Fitting a nanobody to RidA

The target is the enamine deaminase RidA from Alphaproteobacteria: MKQDFSRHEIDAPDAPRTTHRRYSQGIEIRNVSRTLYISGQIPVEADGARPSDFKAQARLAWRNVERQLAAAGMSLDDLVKVTVFLASYEYRDENAEVRFEIMGDRMVALSTVIAGPYDPAWLIEIEAIAAA

The starting binder is a 119-residue nanobody: EVQLVESGGGLVQPGGSLRLSCAASGFTFKYWSMSWVRQAPGKGLEWVSYIKYDGSEINYADSVKGRFTISRDNSKNTLYLQMNSLRAEDTASYYCARIDMETDEYDVWGQGTLVTVSS

Computed backbone of the complex, before any changes:
Amino acid sequence: MKQDFSRHEIDAPDAPRTTHRRYSQGIEIRNVSRTLYISGQIPVEADGARPSDFKAQARLAWRNVERQLAAAGMSLDDLVKVTVFLASYEYRDENAEVRFEIMGDRMVALSTVIAGPYDPAWLIEIEAIAAA
Amino acid sequence: EVQLVESGGGLVQPGGSLRLSCAASGFTFKYWSMSWVRQAPGKGLEWVSYIKYDGSEINYADSVKGRFTISRDNSKNTLYLQMNSLRAEDTASYYCARIDMETDEYDVWGQGTLVTVSS
Repeated sequence: MKQDFSRHEIDAPDAPRTTHRRYSQGIEIRNVSRTLYISGQIPVEADGARPSDFKAQARLAWRNVERQLAAAGMSLDDLVKVTVFLASYEYRDENAEVRFEIMGDRMVALSTVIAGPYDPAWLIEIEAIAAA
Repeated sequence: EVQLVESGGGLVQPGGSLRLSCAASGFTFKYWSMSWVRQAPGKGLEWVSYIKYDGSEINYADSVKGRFTISRDNSKNTLYLQMNSLRAEDTASYYCARIDMETDEYDVWGQGTLVTVSS
């Protein structure tokens, strides 16, 4: 009998712990049948349009993540790891709010890094890993 | 500008009640979990109460359970602390604090409001 896919939050007792954060310190996955690696999604539409407002850019970058998931027959529920690249520290609050708006109570392993995306007009870029 | 402003402190007799308010501005209040934290004169910070962003989870320090009630009105961007059966040991400056979604630390604090419980 095949082992079923499972995922488990990891929170080491001898490392810094938090009780109310909106992400997991680690996600362990077992018996994975397929893994999707999503390149950094930029805040640009297929036709090249790019909003100037940070929240609009963040929503669009997340929508592009969802589009890649959908193309593979996956959804946000399948995300395991997300890395967010922010152009500036000033966007940290709005970034957290948009991520909550999109992800809700879904738990992933998360890194948020202040590192300018390739084009200075991109205020955010999101890469992700999904598994099923 | 991200701000938290407490109000409602004052002088009250033992056994009395006060209601503290914390007005939030400059961020989307309904997405953020909040705490009340207090500091008695000459003492360190003491966590008092926690409320989840949607109000679905609430916790209290043992020292205030049954006497204090935390609540929030997300439509008014306001956090509340109803304090009943006040005791002298509740004398403190009371702060509301926002919990950072990324670090789970308090990243925004109000200026505090003084509660004095005295005969």

The site pairs a basic target loop, including H20, R21 and R22, with a helix bearing D93, E97, R99 and F100, followed by D105. The binder's CDR1 lies against the helix, while CDR2 and CDR3 reach both helix and loop. Numbering is sequential along each chain, with no antibody scheme. All structures and binding outcomes here are computed predictions, not measurements.

Relative to the starting design, E102F probably binds about the same. The CDR3 glutamate's salt bridge to target R99 and hydrogen bond to T112 disappear, but the binder shifts, resting the phenylalanine against target R92. New contacts may offset the losses. The swap is not kept.

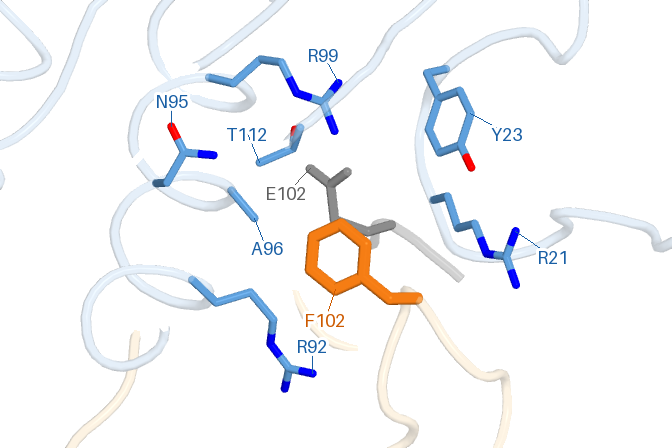
E102F, with the old side chain gray, the new one orange, and target residues including R92, R99 and T112 blue. Each close-up shows one of several predicted models, with close polar atoms joined by dashes; some don't hold up in repeat predictions, and the text doesn't count them.

Carrying Y53D and D104G, the modelled complex appears more stable than the starting one. In CDR2, D53 trades a hydrogen bond to target D105 for a salt bridge to R22, and binder K52 now pairs with D105. In CDR3, glycine gives up hydrogen bonds to the target loop, while neighbouring T103 gains a backbone bond to target R21. Either swap could be responsible, and both enter the working design.

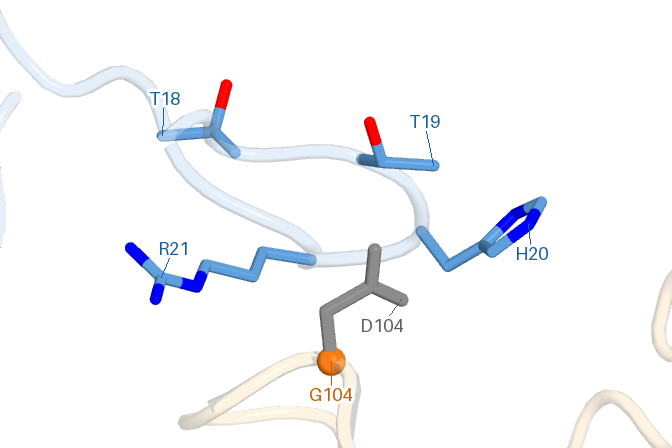
D104G beside target T18, T19, H20 and R21.

The binder with S33D is predicted to be comparable to the working design. The CDR1 serine only grazes target R22, whereas aspartate forms a salt bridge. Binder D53 already pairs with that arginine, so a second acid may add little. Serine stays.

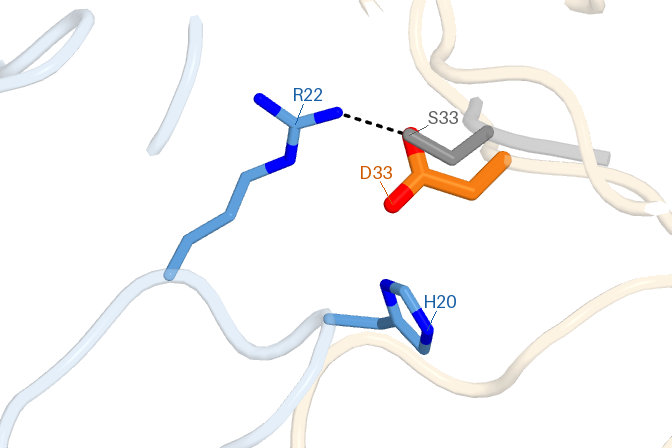
S33D beside target H20 and R22.

Engineered into the working design, D53Y, M101I and E102D loosen predicted binding. Tyrosine exchanges the salt bridge to target R22 for a hydrogen bond to D105, and isoleucine in CDR3 contacts target E97 instead of F100. D102 still pairs with target R99. Either lost contact could matter, and none of the swaps is kept.

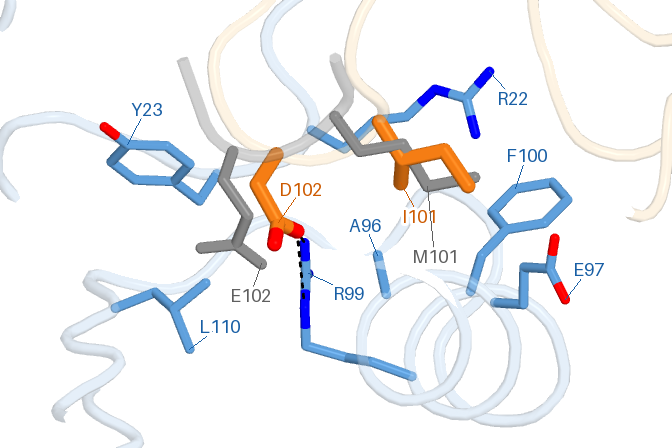
M101I and E102D near target R22, E97, R99 and F100.

In the K30R, D53H and E102D variant, predicted recognition of the target is better. Histidine lies against target R22 and F100 and hydrogen-bonds to D105, in place of the R22 salt bridge. The shorter acid at 102 holds target R99, losing T112 but adding a backbone bond to R21. R30, in CDR1, makes no lasting contact. The contacts single out no cause, and all three swaps carry forward.

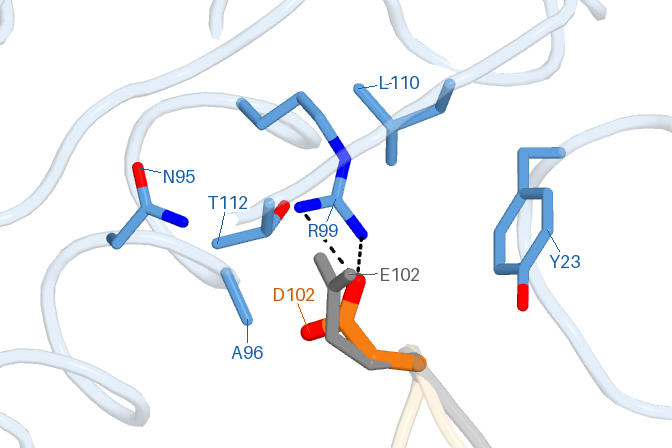
E102D near target Y23, R99 and T112.

In silico, Y31D should sharply lower affinity. The CDR1 tyrosine lies across target E97, F100 and E101, and without it the binder cannot be placed reliably. Losing the ring and putting a negative charge beside two glutamates are both plausible causes. Tyrosine stays.

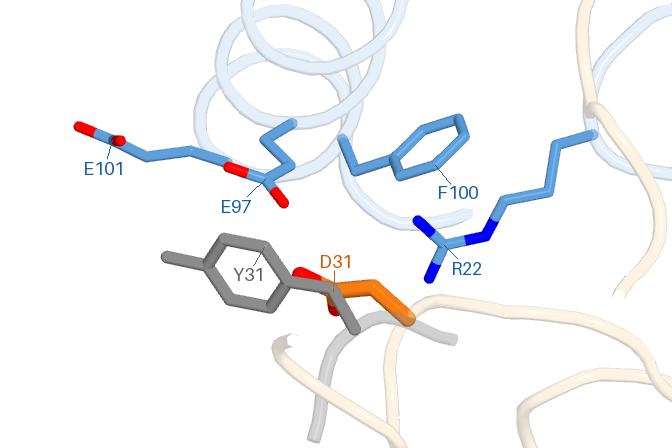
Y31D near target R22, E97, F100 and E101.

Relative to the working design, W32N with M101K probably binds far worse, and no dependable pose emerges. W32 in CDR1 normally packs against and hydrogen-bonds to target E97, while M101 nestles among target R22, A96 and F100. Asparagine may be too small, or lysine unwelcome beside arginine. Both are dropped.

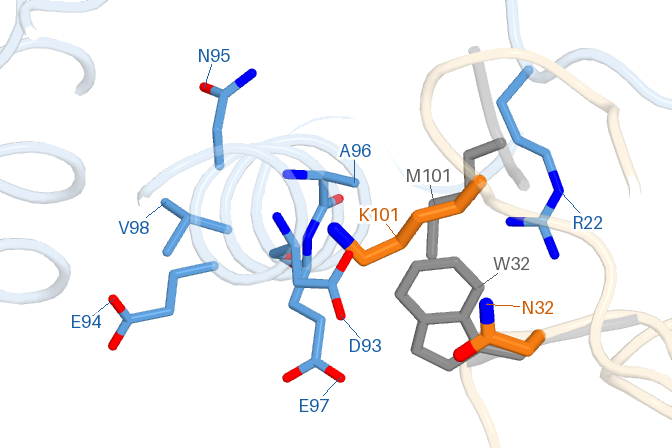
W32N and M101K laid onto the earlier design's pose, near target R22, A96 and E97.

With D102E, the modelled complex appears about as stable as the working design's. Glutamate regains the hydrogen bond to target T112 and loses the backbone bond to R21. Either acid reaches target R99, so length seems unimportant here. Aspartate stays.

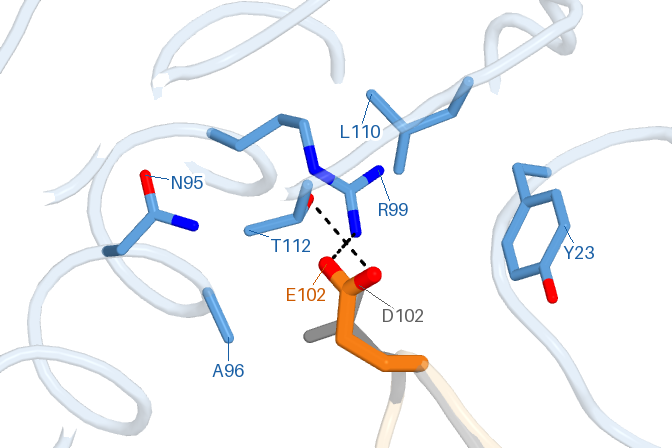
D102E near target Y23, R99 and T112.

The binder with T28I, D54P and M101Y is a far weaker predicted hit. Isoleucine in CDR1 loses threonine's side-chain hydrogen bond to target E97, and Y101 loses methionine's packing and backbone bond with target R22. Binder H53 also lets go of target F100 and D105. Proline removes a CDR2 acid near D105, but any relief seems outweighed. All three are dropped.

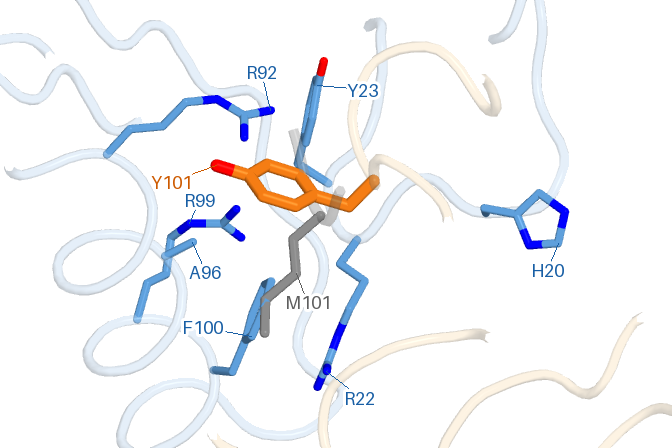
M101Y among target R22, R92, A96 and F100.

Introduced together, H53Q and T103Y are expected to loosen binding. Glutamine hydrogen-bonds to target R22 but lacks histidine's contacts with F100 and D105. Y103 merely brushes the target loop, losing threonine's backbone bond to R21. Either loss could explain the result, and neither swap stays.

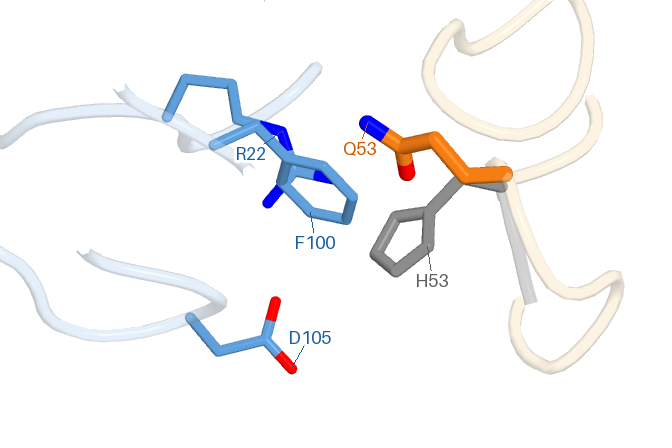
H53Q near target R22, F100 and D105.

When S33D is made in the current working design, predicted recognition improves. Aspartate again turns a glancing contact with target R22 into a salt bridge. Binder position 53 now holds histidine instead of aspartate, so the new acid is plausibly no longer redundant. D33 joins the working design.

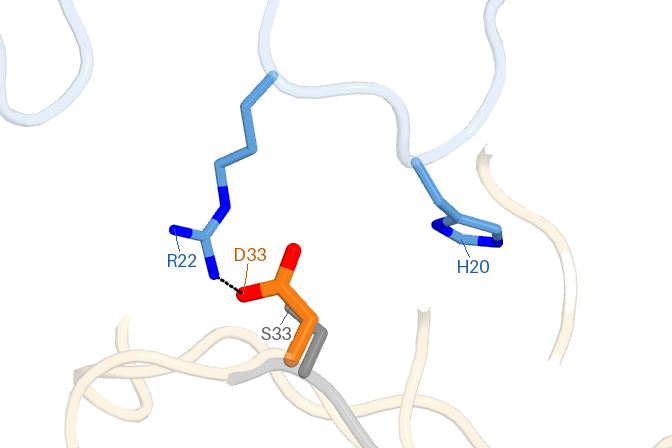
S33D with target H20 and R22.

Computationally, Y31V, D54S and D102E should greatly lower affinity. Valine keeps tyrosine's target partners, R22, E97 and F100; serine removes an acid near target D105; and glutamate retains the bridge to target R99. These contacts do not explain the drop, though valine may cover the helix less fully than a ring. The variant is set aside.

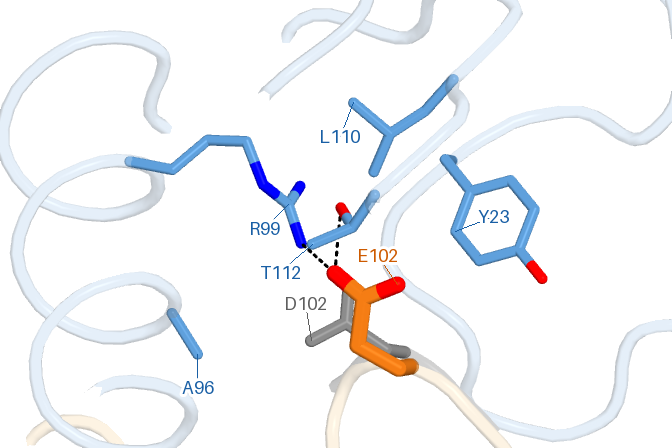
D102E beside target Y23, R99 and T112.

Relative to the working design, the H53Y, D102E and T103A variant probably binds about the same. Tyrosine leaves target R22 but retains F100 and D105, glutamate still pairs with target R99, and A103 makes a backbone bond to target R21. The main interactions seem preserved, and the working design is unchanged.

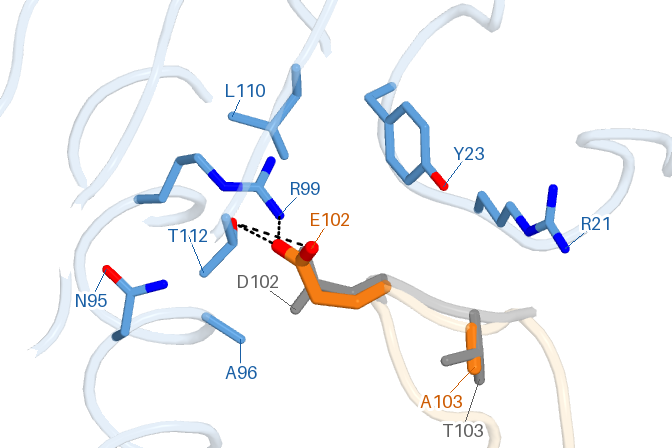
D102E and T103A near target R21, Y23 and R99.

Carrying K52Y and M101K, the modelled complex appears much less stable. Y52 packs against target R22 but forfeits lysine's salt bridge to D105. K101 loses methionine's backbone bond to target R22 and sets a positive charge beside it, while binder H53 loses contact with both R22 and D105. Poorer charge matching is a likely cause, and both swaps are dropped.

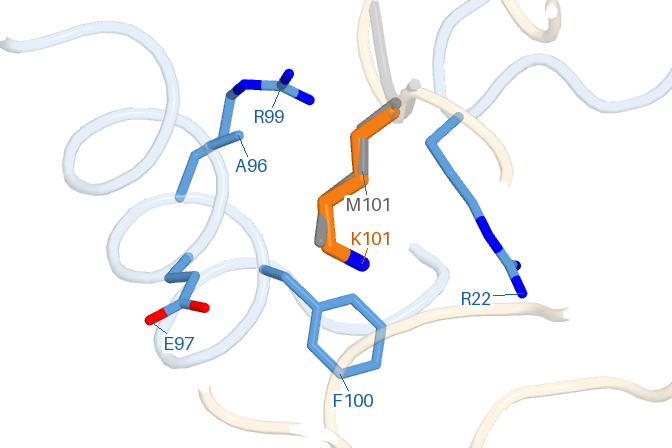
M101K among target R22, A96 and F100.

The binder with Y50K and T103P is predicted to be a weaker hit. Lysine in CDR2 keeps tyrosine's contact with target H20 and adds a hydrogen bond. Proline, like threonine, only skims the target, but binder D102 loses its backbone bond to target Y23. Proline may constrain CDR3, or lysine may suit the basic loop poorly. Neither stays.

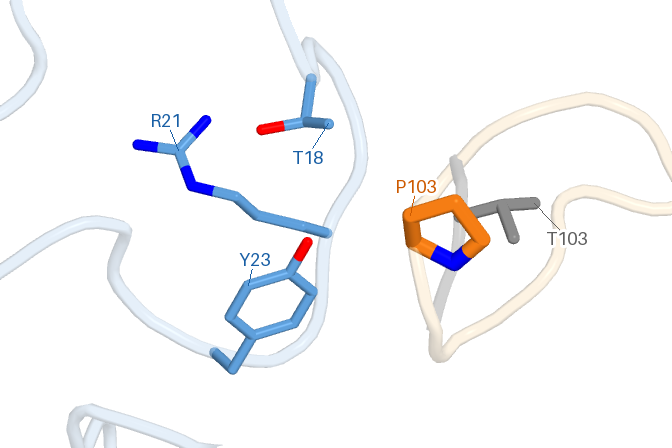
T103P near target T18, R21 and Y23.

Placed in the working design, Y31R greatly loosens predicted binding. Arginine still lies against target E97 and F100 and adds a salt bridge to E101. However, the backbone bond to target R22 goes, as does binder H53's bond to target D105. A complementary charge apparently cannot replace the ring's fit, so tyrosine stays.

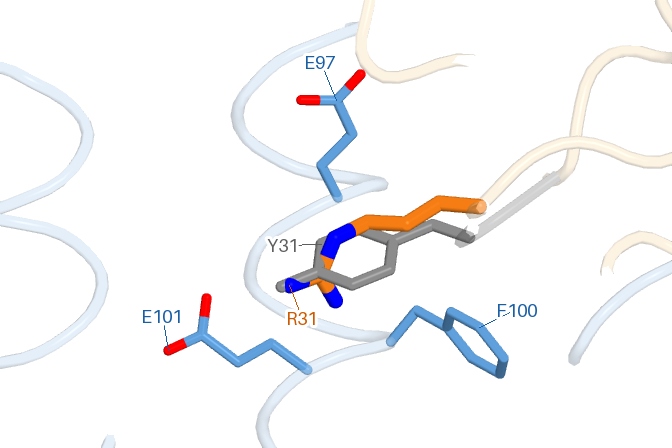
Y31R beside target E97, F100 and E101.

In the D33S, H53Y and G104D variant, predicted recognition is poorer. Tyrosine keeps histidine's contacts, and D104 hydrogen-bonds to the backbone of target T19, H20 and R21, which glycine hardly touches. Those gains apparently fail to repay the lost salt bridges from binder D33 to target R22 and binder K52 to target D105. The swaps are dropped.

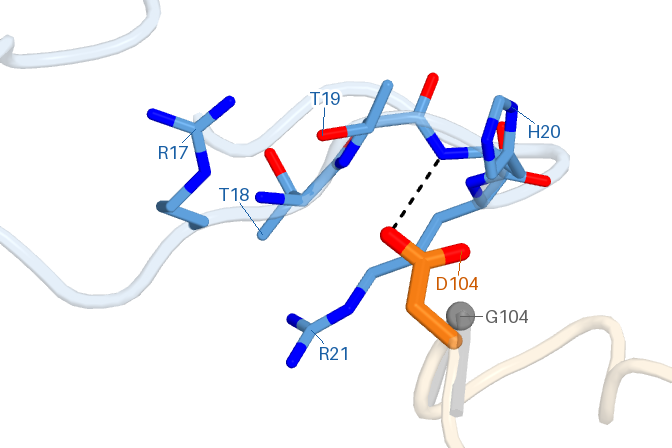
G104D beside target T18, T19, H20 and R21.

The best design carries K30R, S33D, Y53H, E102D and D104G. It has a confidently modelled interface and is predicted to bind far better than the start: EVQLVESGGGLVQPGGSLRLSCAASGFTFRYWDMSWVRQAPGKGLEWVSYIKHDGSEINYADSVKGRFTISRDNSKNTLYLQMNSLRAEDTASYYCARIDMDTGEYDVWGQGTLVTVSS

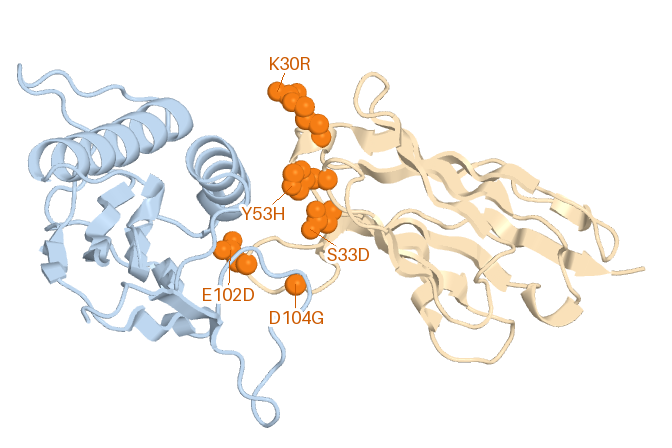
The final complex, with the target pale blue, the binder pale orange, and side chains that differ from the start as orange spheres.

The predictions favor a binder that surrounds target R22 and F100 while matching nearby charges. Tyrosine at binder position 31 has the clearest support, since both single swaps there fare far worse. Flexible, uncharged methionine at 101 and a hydrogen-bonding ring, histidine or tyrosine, at 53 also appear to suit this patch, although those positions only ever change alongside others. Binder T28 and W32 hold target E97, and binder Y50 rests against target H20.

For charge, the predictions favor an acid facing target R22, supplied by binder D33 when position 53 is not already acidic. Binder K52 pairs with target D105, a bridge seen with glycine at 104, and binder R98 pairs with target D93. Position 102 is tolerant, with either acid reaching target R99. The changes to avoid are removing the ring at 31, placing lysine at 101 beside target R22, and gaining a new contact at the cost of established salt bridges or backbone bonds to that arginine.